Mutating a minibinder against ketohydroxyglutarate aldolase

A leucine sits in a loop of ketohydroxyglutarate aldolase from Micrococcaceae, a greasy side chain following a polar asparagine and threonine. This loop and the nearby strands form the target site for a 92-residue minibinder. Every structure and outcome described here is predicted by computation, and none has been measured.

Target sequence: MNQASPDSVSHTYIVTVTATYTAQMEQVVSSLESSGLRVNKVLNTLGQVIGHGNEQLRGQLEQIEGVQSVDEDKVYRLPSPKDPLQ

Starting binder: PLFRYRKYNYIGILQLIPKSKLEKLKTLEERKNFFKKAALQRLDIPESEVDYIRAEVERKGNTVDVEIYIRFKDEPDAYEGYGMTFSIRPDQ

That leucine is the target's Leu46. Each mutant is compared with the parent sequence, meaning the best design so far. The first parent is the starting binder, which cannot be placed on the target with confidence.

True or false: R42K, in the binder's second helix, weakens predicted binding.

Result: True, it becomes weaker. Lysine keeps the long, positively charged character of arginine, and neither version has a reliable pose, so there are no contacts to explain the difference. The parent stays.

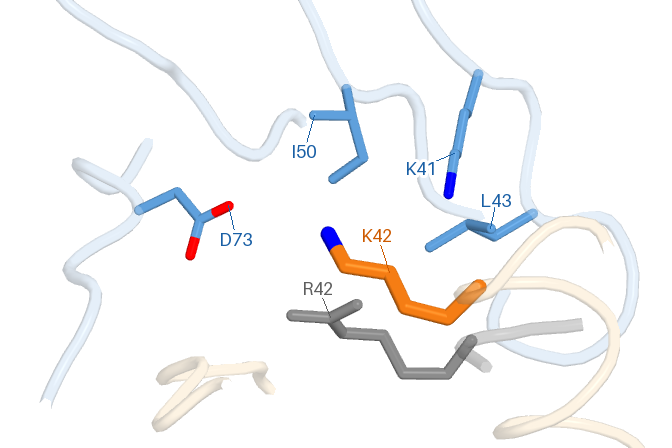
R42K, with the old side chain in gray, the new one in orange, and target residues Lys41, Leu43, Ile50 and Asp73 in blue. These views use one predicted model apiece and draw its polar contacts as dashes; the text counts only contacts that most of the models share.

Will the target be bound less tightly in the model after R42I?

Result: No, far more tightly. The binder now takes a definite pose, with Ile42 resting against target Leu43 and making a backbone hydrogen bond to target Lys41. A compact hydrophobic group probably suits this spot, beside a leucine and a lysine, better than a positive charge does. This mutant becomes the parent sequence.

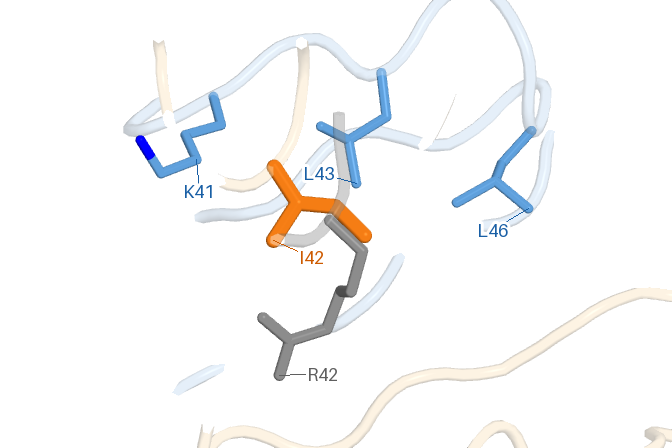
R42I, shown with target Lys41, Leu43 and Leu46.

Is there any predicted binding benefit from A38V, in the same helix?

Result: None, it is a large liability. Valine touches target Thr45 and Leu46 as alanine does, but the pose moves, separating binder Tyr10 from target Arg77 and undoing the packing of binder Leu14 on target Ile14 and binder Gln41 on target Thr45. The helix seems to lie too close to the target loop for extra bulk. Ala38 stays.

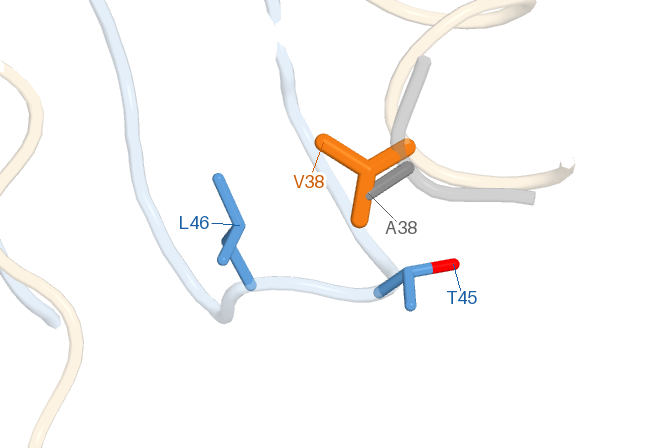
A38V, shown with target Thr45 and Leu46.

Would swapping the parent sequence for the I17L mutant improve predicted binding?

Result: No, it is a setback. Ile17, on the binder's second strand, lies against target Leu46, whereas leucine only grazes target Leu46 and Gln48. The binder shifts, its Tyr10 leaving target Arg77 and its Leu14 losing both target Ile14 and a backbone hydrogen bond to target Asp73. The two side chains are the same size, so where they branch probably matters.

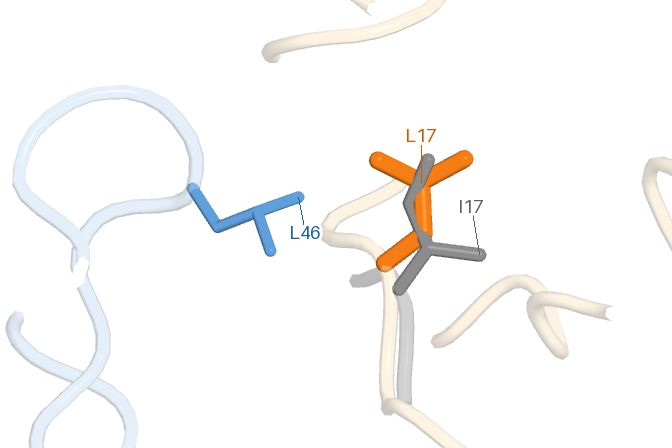
I17L, shown with target Leu46.

True or false: P18S+R89A makes this a weaker binder in the model.

Result: True, far weaker, and no dependable pose remains. In the parent, Pro18 on the second strand only brushes target Thr16, Leu46 and Gln48. Arg89 on the fifth strand lies along target Ser69 and Asp71, hydrogen bonding to the serine and forming a salt bridge with the aspartate. Losing that charge pair is a plausible cause, though the proline change may also contribute.

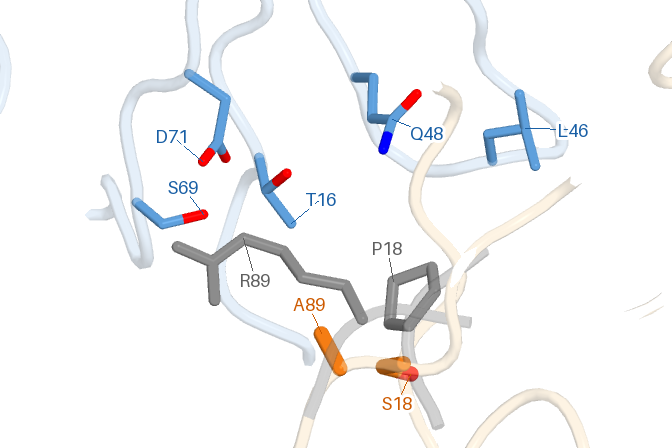
P18S+R89A, shown with target Thr16, Leu46, Gln48, Ser69 and Asp71.

Is the target expected to be held less tightly after L16Y?

Result: Yes, much less tightly. At this second-strand position, tyrosine keeps leucine's contacts with target Ile14 and Asp71 and its backbone hydrogen bond to target Gln48. The pose changes, however, and binder Tyr10 loses target Arg77 while binder Leu14 loses target Ile14 and its hydrogen bond to target Asp73. Making room for the ring may displace these neighbors.

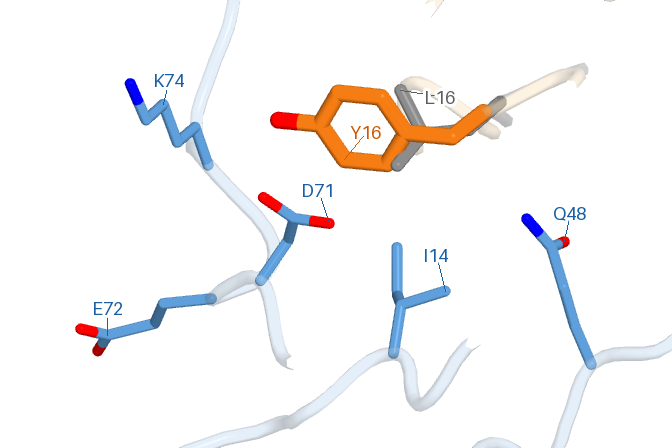
L16Y, shown with target Ile14, Gln48, Asp71, Glu72 and Lys74.

Does L16I+S87L bring any predicted benefit?

Result: None, it is a liability. Ile16 keeps the partners of Leu16, but the binder moves and its Tyr10 and Leu14 suffer the same losses as with L16Y. Position 87, on the binder's fifth strand, has no lasting target contact before or after. Altered branching at position 16 could be responsible, but the paired mutations cannot be judged separately.

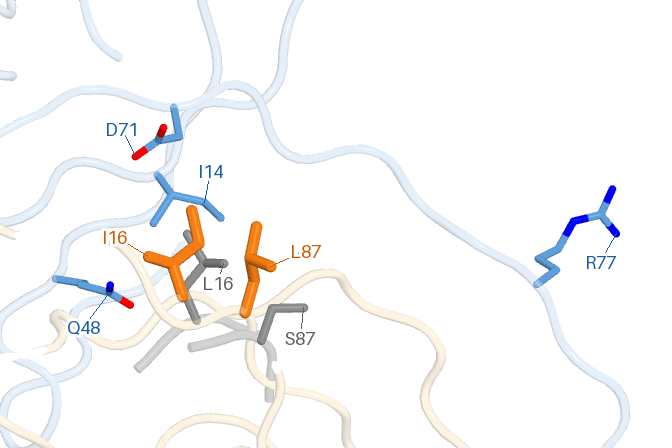
L16I+S87L, shown with target Ile14, Gln48, Asp71 and Arg77.

Would trading the parent for the Q41I mutant improve modelled binding?

Result: No, it is a major setback. Gln41, in the binder's second helix, nestles against target Leu43 and Thr45, hydrogen bonding to the backbone of target Asn44 and Thr45 and to the threonine's side chain. Isoleucine has no side-chain amide to make those bonds, which may be why the mutant cannot be placed reliably.

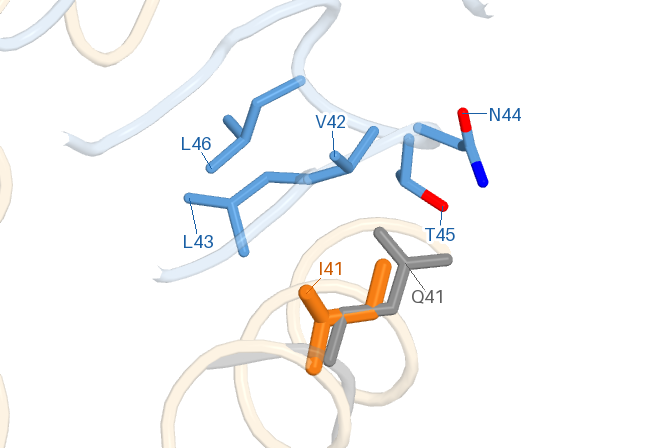
Q41I laid onto the parent's pose, with target Val42, Leu43, Asn44, Thr45 and Leu46.

True or false: L16V lowers predicted affinity.

Result: True, and by a lot. Valine retains the backbone hydrogen bond to target Gln48 and the contact with target Asp71, but it no longer meets target Ile14, and the pose shifts. Together with the tyrosine and isoleucine mutants, this suggests that both the reach and the shape of leucine matter. Leu16 stays.

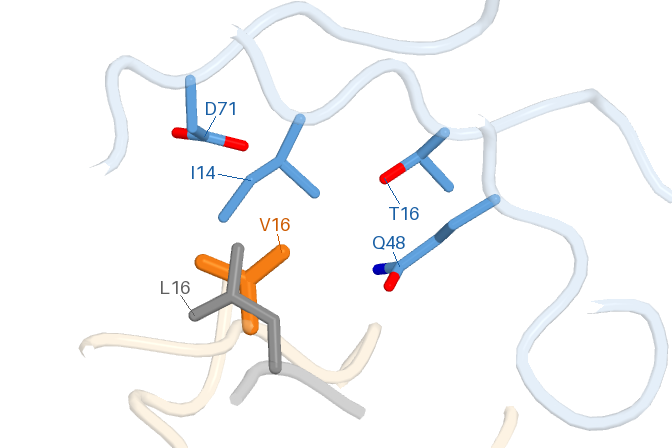
L16V, shown with target Ile14, Thr16, Gln48 and Asp71.

Will the modelled grip on the target loosen after I42V+T63E?

Result: Yes, it loosens. Like isoleucine, Val42 touches target Leu43 and makes the backbone hydrogen bond to target Lys41, but the binder moves and its Arg89 stops packing against target Ser69. Position 63, on the binder's fourth strand, makes no consistent contact in either form. Valine may fill its space less well, although an effect of the added charge cannot be excluded.

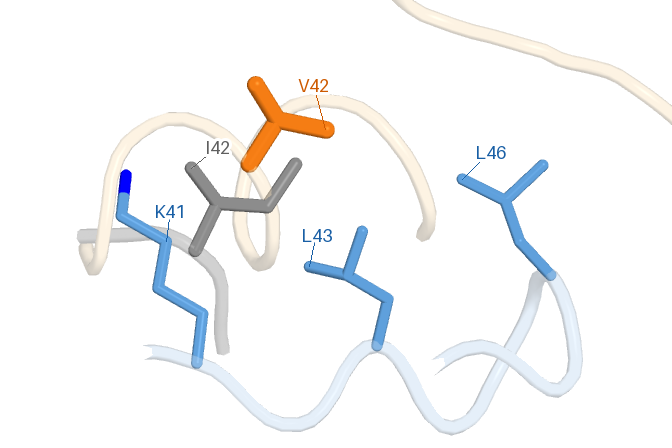
I42V, shown with target Lys41, Leu43 and Leu46.

Is any binding benefit expected from K21E, in the binder's first helix?

Result: None, it does harm. Lys21 leans on target Leu46, whereas glutamate only skims target Ala19. In the altered pose, binder Tyr10 loses target Arg77 and Leu78, and binder Leu14 loses its hydrogen bond to target Asp73. Lysine's long hydrocarbon stem probably offers the leucine a surface that the shorter glutamate cannot.

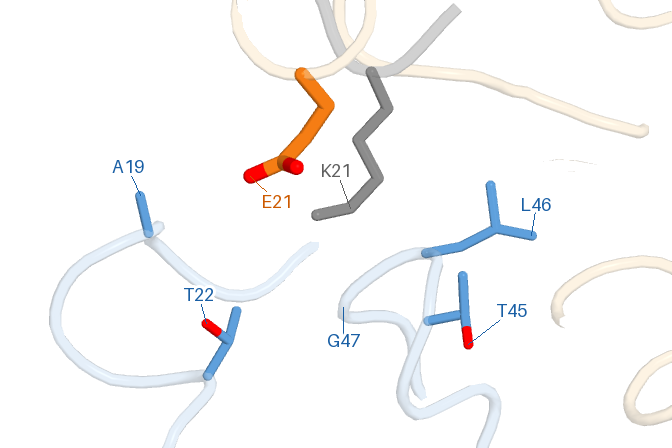
K21E, shown with target Ala19, Thr22, Thr45, Leu46 and Gly47.

Would replacing the parent with the K7N+S87V mutant improve predicted binding?

Result: Yes, it is an improvement. Neither binder position 7, in a loop, nor position 87 holds a steady target contact before or after, so the contacts do not explain the gain. The pose shifts and even gives up the packing of binder Tyr10 on target Arg77 and binder Arg89 on target Ser69, suggesting that these are dispensable. Both mutations join R42I in the parent sequence.

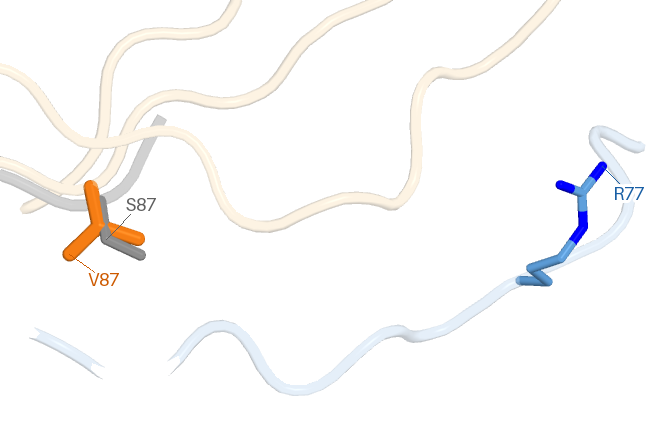
S87V, shown with target Arg77.

True or false: I13G, in a binder loop, weakens computed binding.

Result: False, it becomes stronger. Isoleucine makes only glancing contact with target Asp73, and glycine touches target Asp73 and Val75 just as lightly. Glycine allows backbone angles that isoleucine cannot adopt and may let the loop settle more comfortably, though the contacts say little. I13G is carried into the parent sequence.

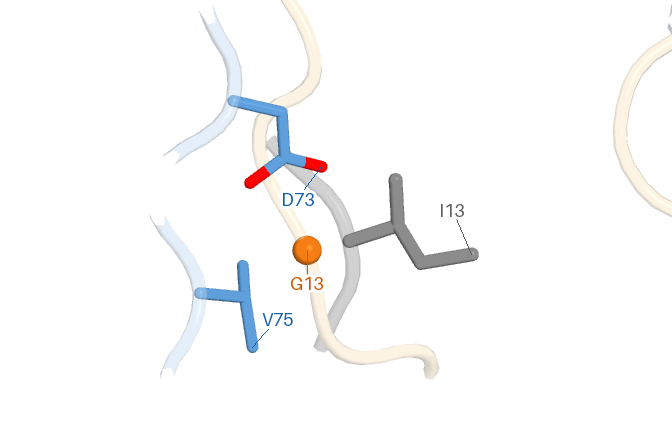
I13G, shown with target Asp73 and Val75.

Will the target be bound less tightly after L14S+R89F?

Result: Yes, far less tightly by prediction. In the binder loop, Ser14 keeps the backbone hydrogen bond to target Asp73 but lacks leucine's packing against target Ile14 and Asp73. Phe89 touches target Ser69 without arginine's hydrogen bond, and the contact and salt bridge with target Asp71 disappear. Either mutation could account for the drop, which a new backbone hydrogen bond between binder Asp91 and target Gln68 does not offset.

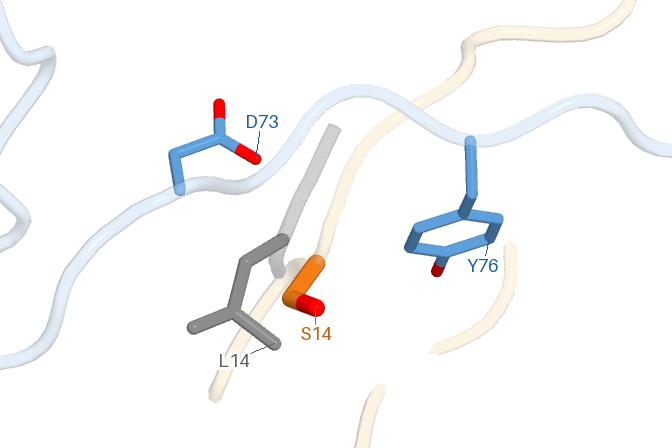
L14S, with the parent laid onto the mutant's pose, beside target Asp73 and Tyr76.

Does predicted binding gain anything from I17F?

Result: No, it suffers badly. Ile17 sits against target Leu46 in the parent, while the phenylalanine mutant finds no convincing pose. Since leucine also falls short here, the position appears to need isoleucine's shape as well as its hydrophobicity.

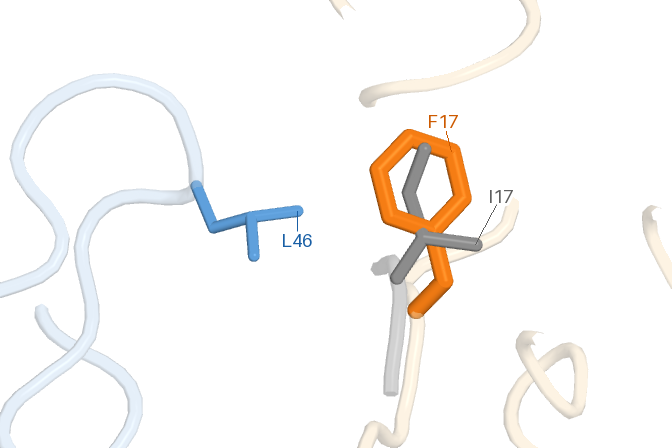
I17F laid onto the parent's pose, with target Leu46.

Would the Q41L mutant be a step up from the parent in predicted binding?

Result: No, it is a large step down. The binder's placement becomes uncertain, as it does with isoleucine here. Leucine is close to glutamine in size, so the likely trouble is that its side chain cannot hydrogen bond to target Asn44 and Thr45.

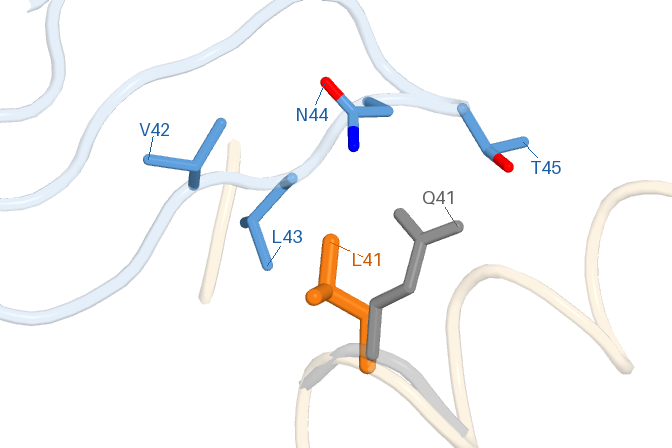
Q41L laid onto the parent's pose, with target Val42, Leu43, Asn44 and Thr45.

True or false: L14Y+L43W reduces modelled affinity.

Result: True, it falls sharply. Tyr14 keeps none of leucine's hold on target Ile14 and Asp73. The binder's own Leu43, in its second helix, only brushes target Lys41, and tryptophan finds no stable partner. The pose moves, giving binder Asp44 a salt bridge with target Lys41 but pulling binder Gln41 off target Leu43. The lost loop contacts are a likely cause, though either bulky ring could drive the shift.

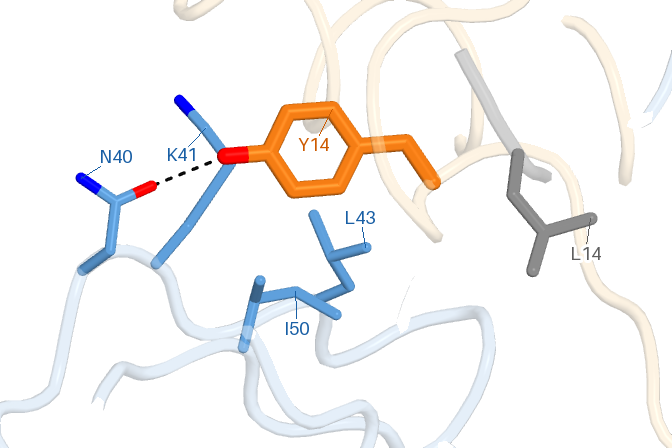
L14Y, with the parent laid onto the mutant's pose, beside target Asn40, Lys41, Leu43 and Ile50.

Is a looser hold on the target predicted after Q41Y?

Result: Yes, a far looser one, with no trustworthy pose. Tyrosine can form hydrogen bonds, but its hydroxyl sits at the end of a large, rigid ring and probably cannot meet target Asn44 and Thr45 as glutamine's amide does. Gln41 stays.

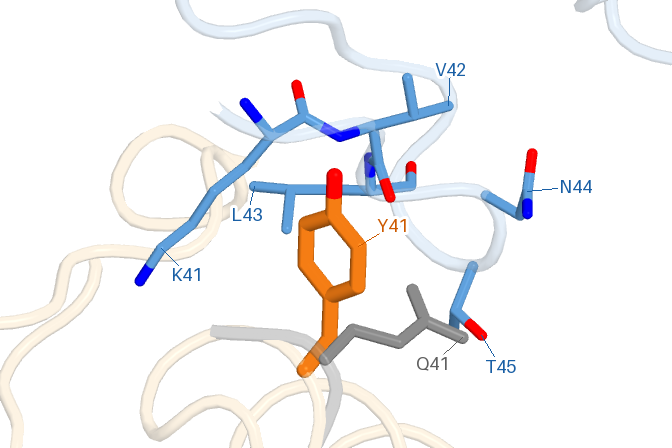
Q41Y laid onto the parent's pose, with target Lys41, Val42, Leu43, Asn44 and Thr45.

Is there any computed benefit from L16N+I42W?

Result: None, it is a severe liability, and the binder has no clear placement. In the parent, Leu16 contacts target Ile14 and Asp71, and Ile42 contacts target Leu43. Asparagine makes the first of these hydrophobic side chains polar, and tryptophan makes the second much larger. Either could spoil the fit, and neither is kept.

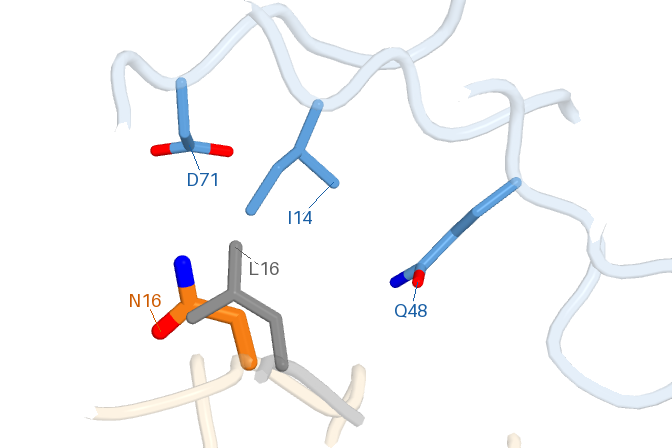
L16N laid onto the parent's pose, with target Ile14, Gln48 and Asp71.

The best design of the series carries K7N+I13G+R42I+S87V. It is predicted to bind far better than the starting binder, and its interface is modelled with confidence.

Final binder: PLFRYRNYNYIGGLQLIPKSKLEKLKTLEERKNFFKKAALQILDIPESEVDYIRAEVERKGNTVDVEIYIRFKDEPDAYEGYGMTFVIRPDQ

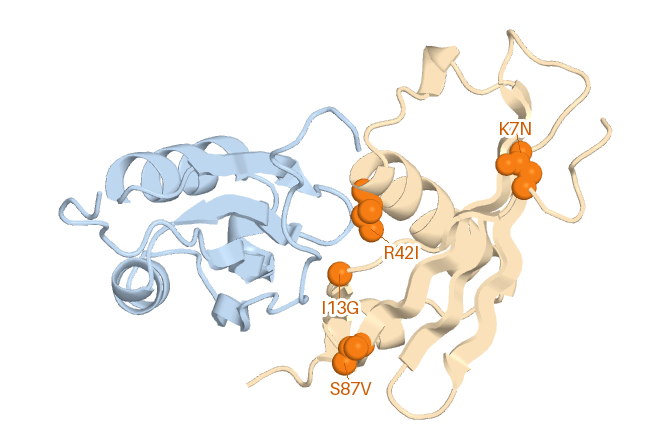
The whole final complex, with the target in pale blue, the binder in pale orange, and side chains that differ from the start as orange spheres.

What does this target want from a binder? The predictions favor a close-fitting, largely hydrophobic surround for target Leu46, supplied by binder Ile17, Lys21, Phe34, Ala38 and Phe86, with binder Lys37 against the adjacent target Thr45. Among the residues tried, they prefer isoleucine at binder position 17, a small alanine at 38 and a long lysine at 21. Along the same stretch of target, they favor a glutamine at binder position 41 to hydrogen bond with target Asn44 and Thr45, and an isoleucine at 42 to cover target Leu43.

Across the rest of the site, the models favor leucines at binder positions 14 and 16, which meet target Ile14 and make backbone hydrogen bonds to target Asp73 and Gln48, respectively. Binder Arg89 pairs with target Asp71 and hydrogen bonds to target Ser69, and binder Asp91 hydrogen bonds to target Gln68. Binder Leu14 and Arg89 are changed only in double mutants, so their individual importance is less certain.

The predictions argue against a positive charge at binder position 42, a glutamate at 21, extra bulk at 38, aromatic rings at 16 or 17, and loss of the amide at 41. Even swaps between similar hydrophobic residues are costly within this interface, while positions with little target contact, such as 7, 13 and 87, appear to leave more room for change.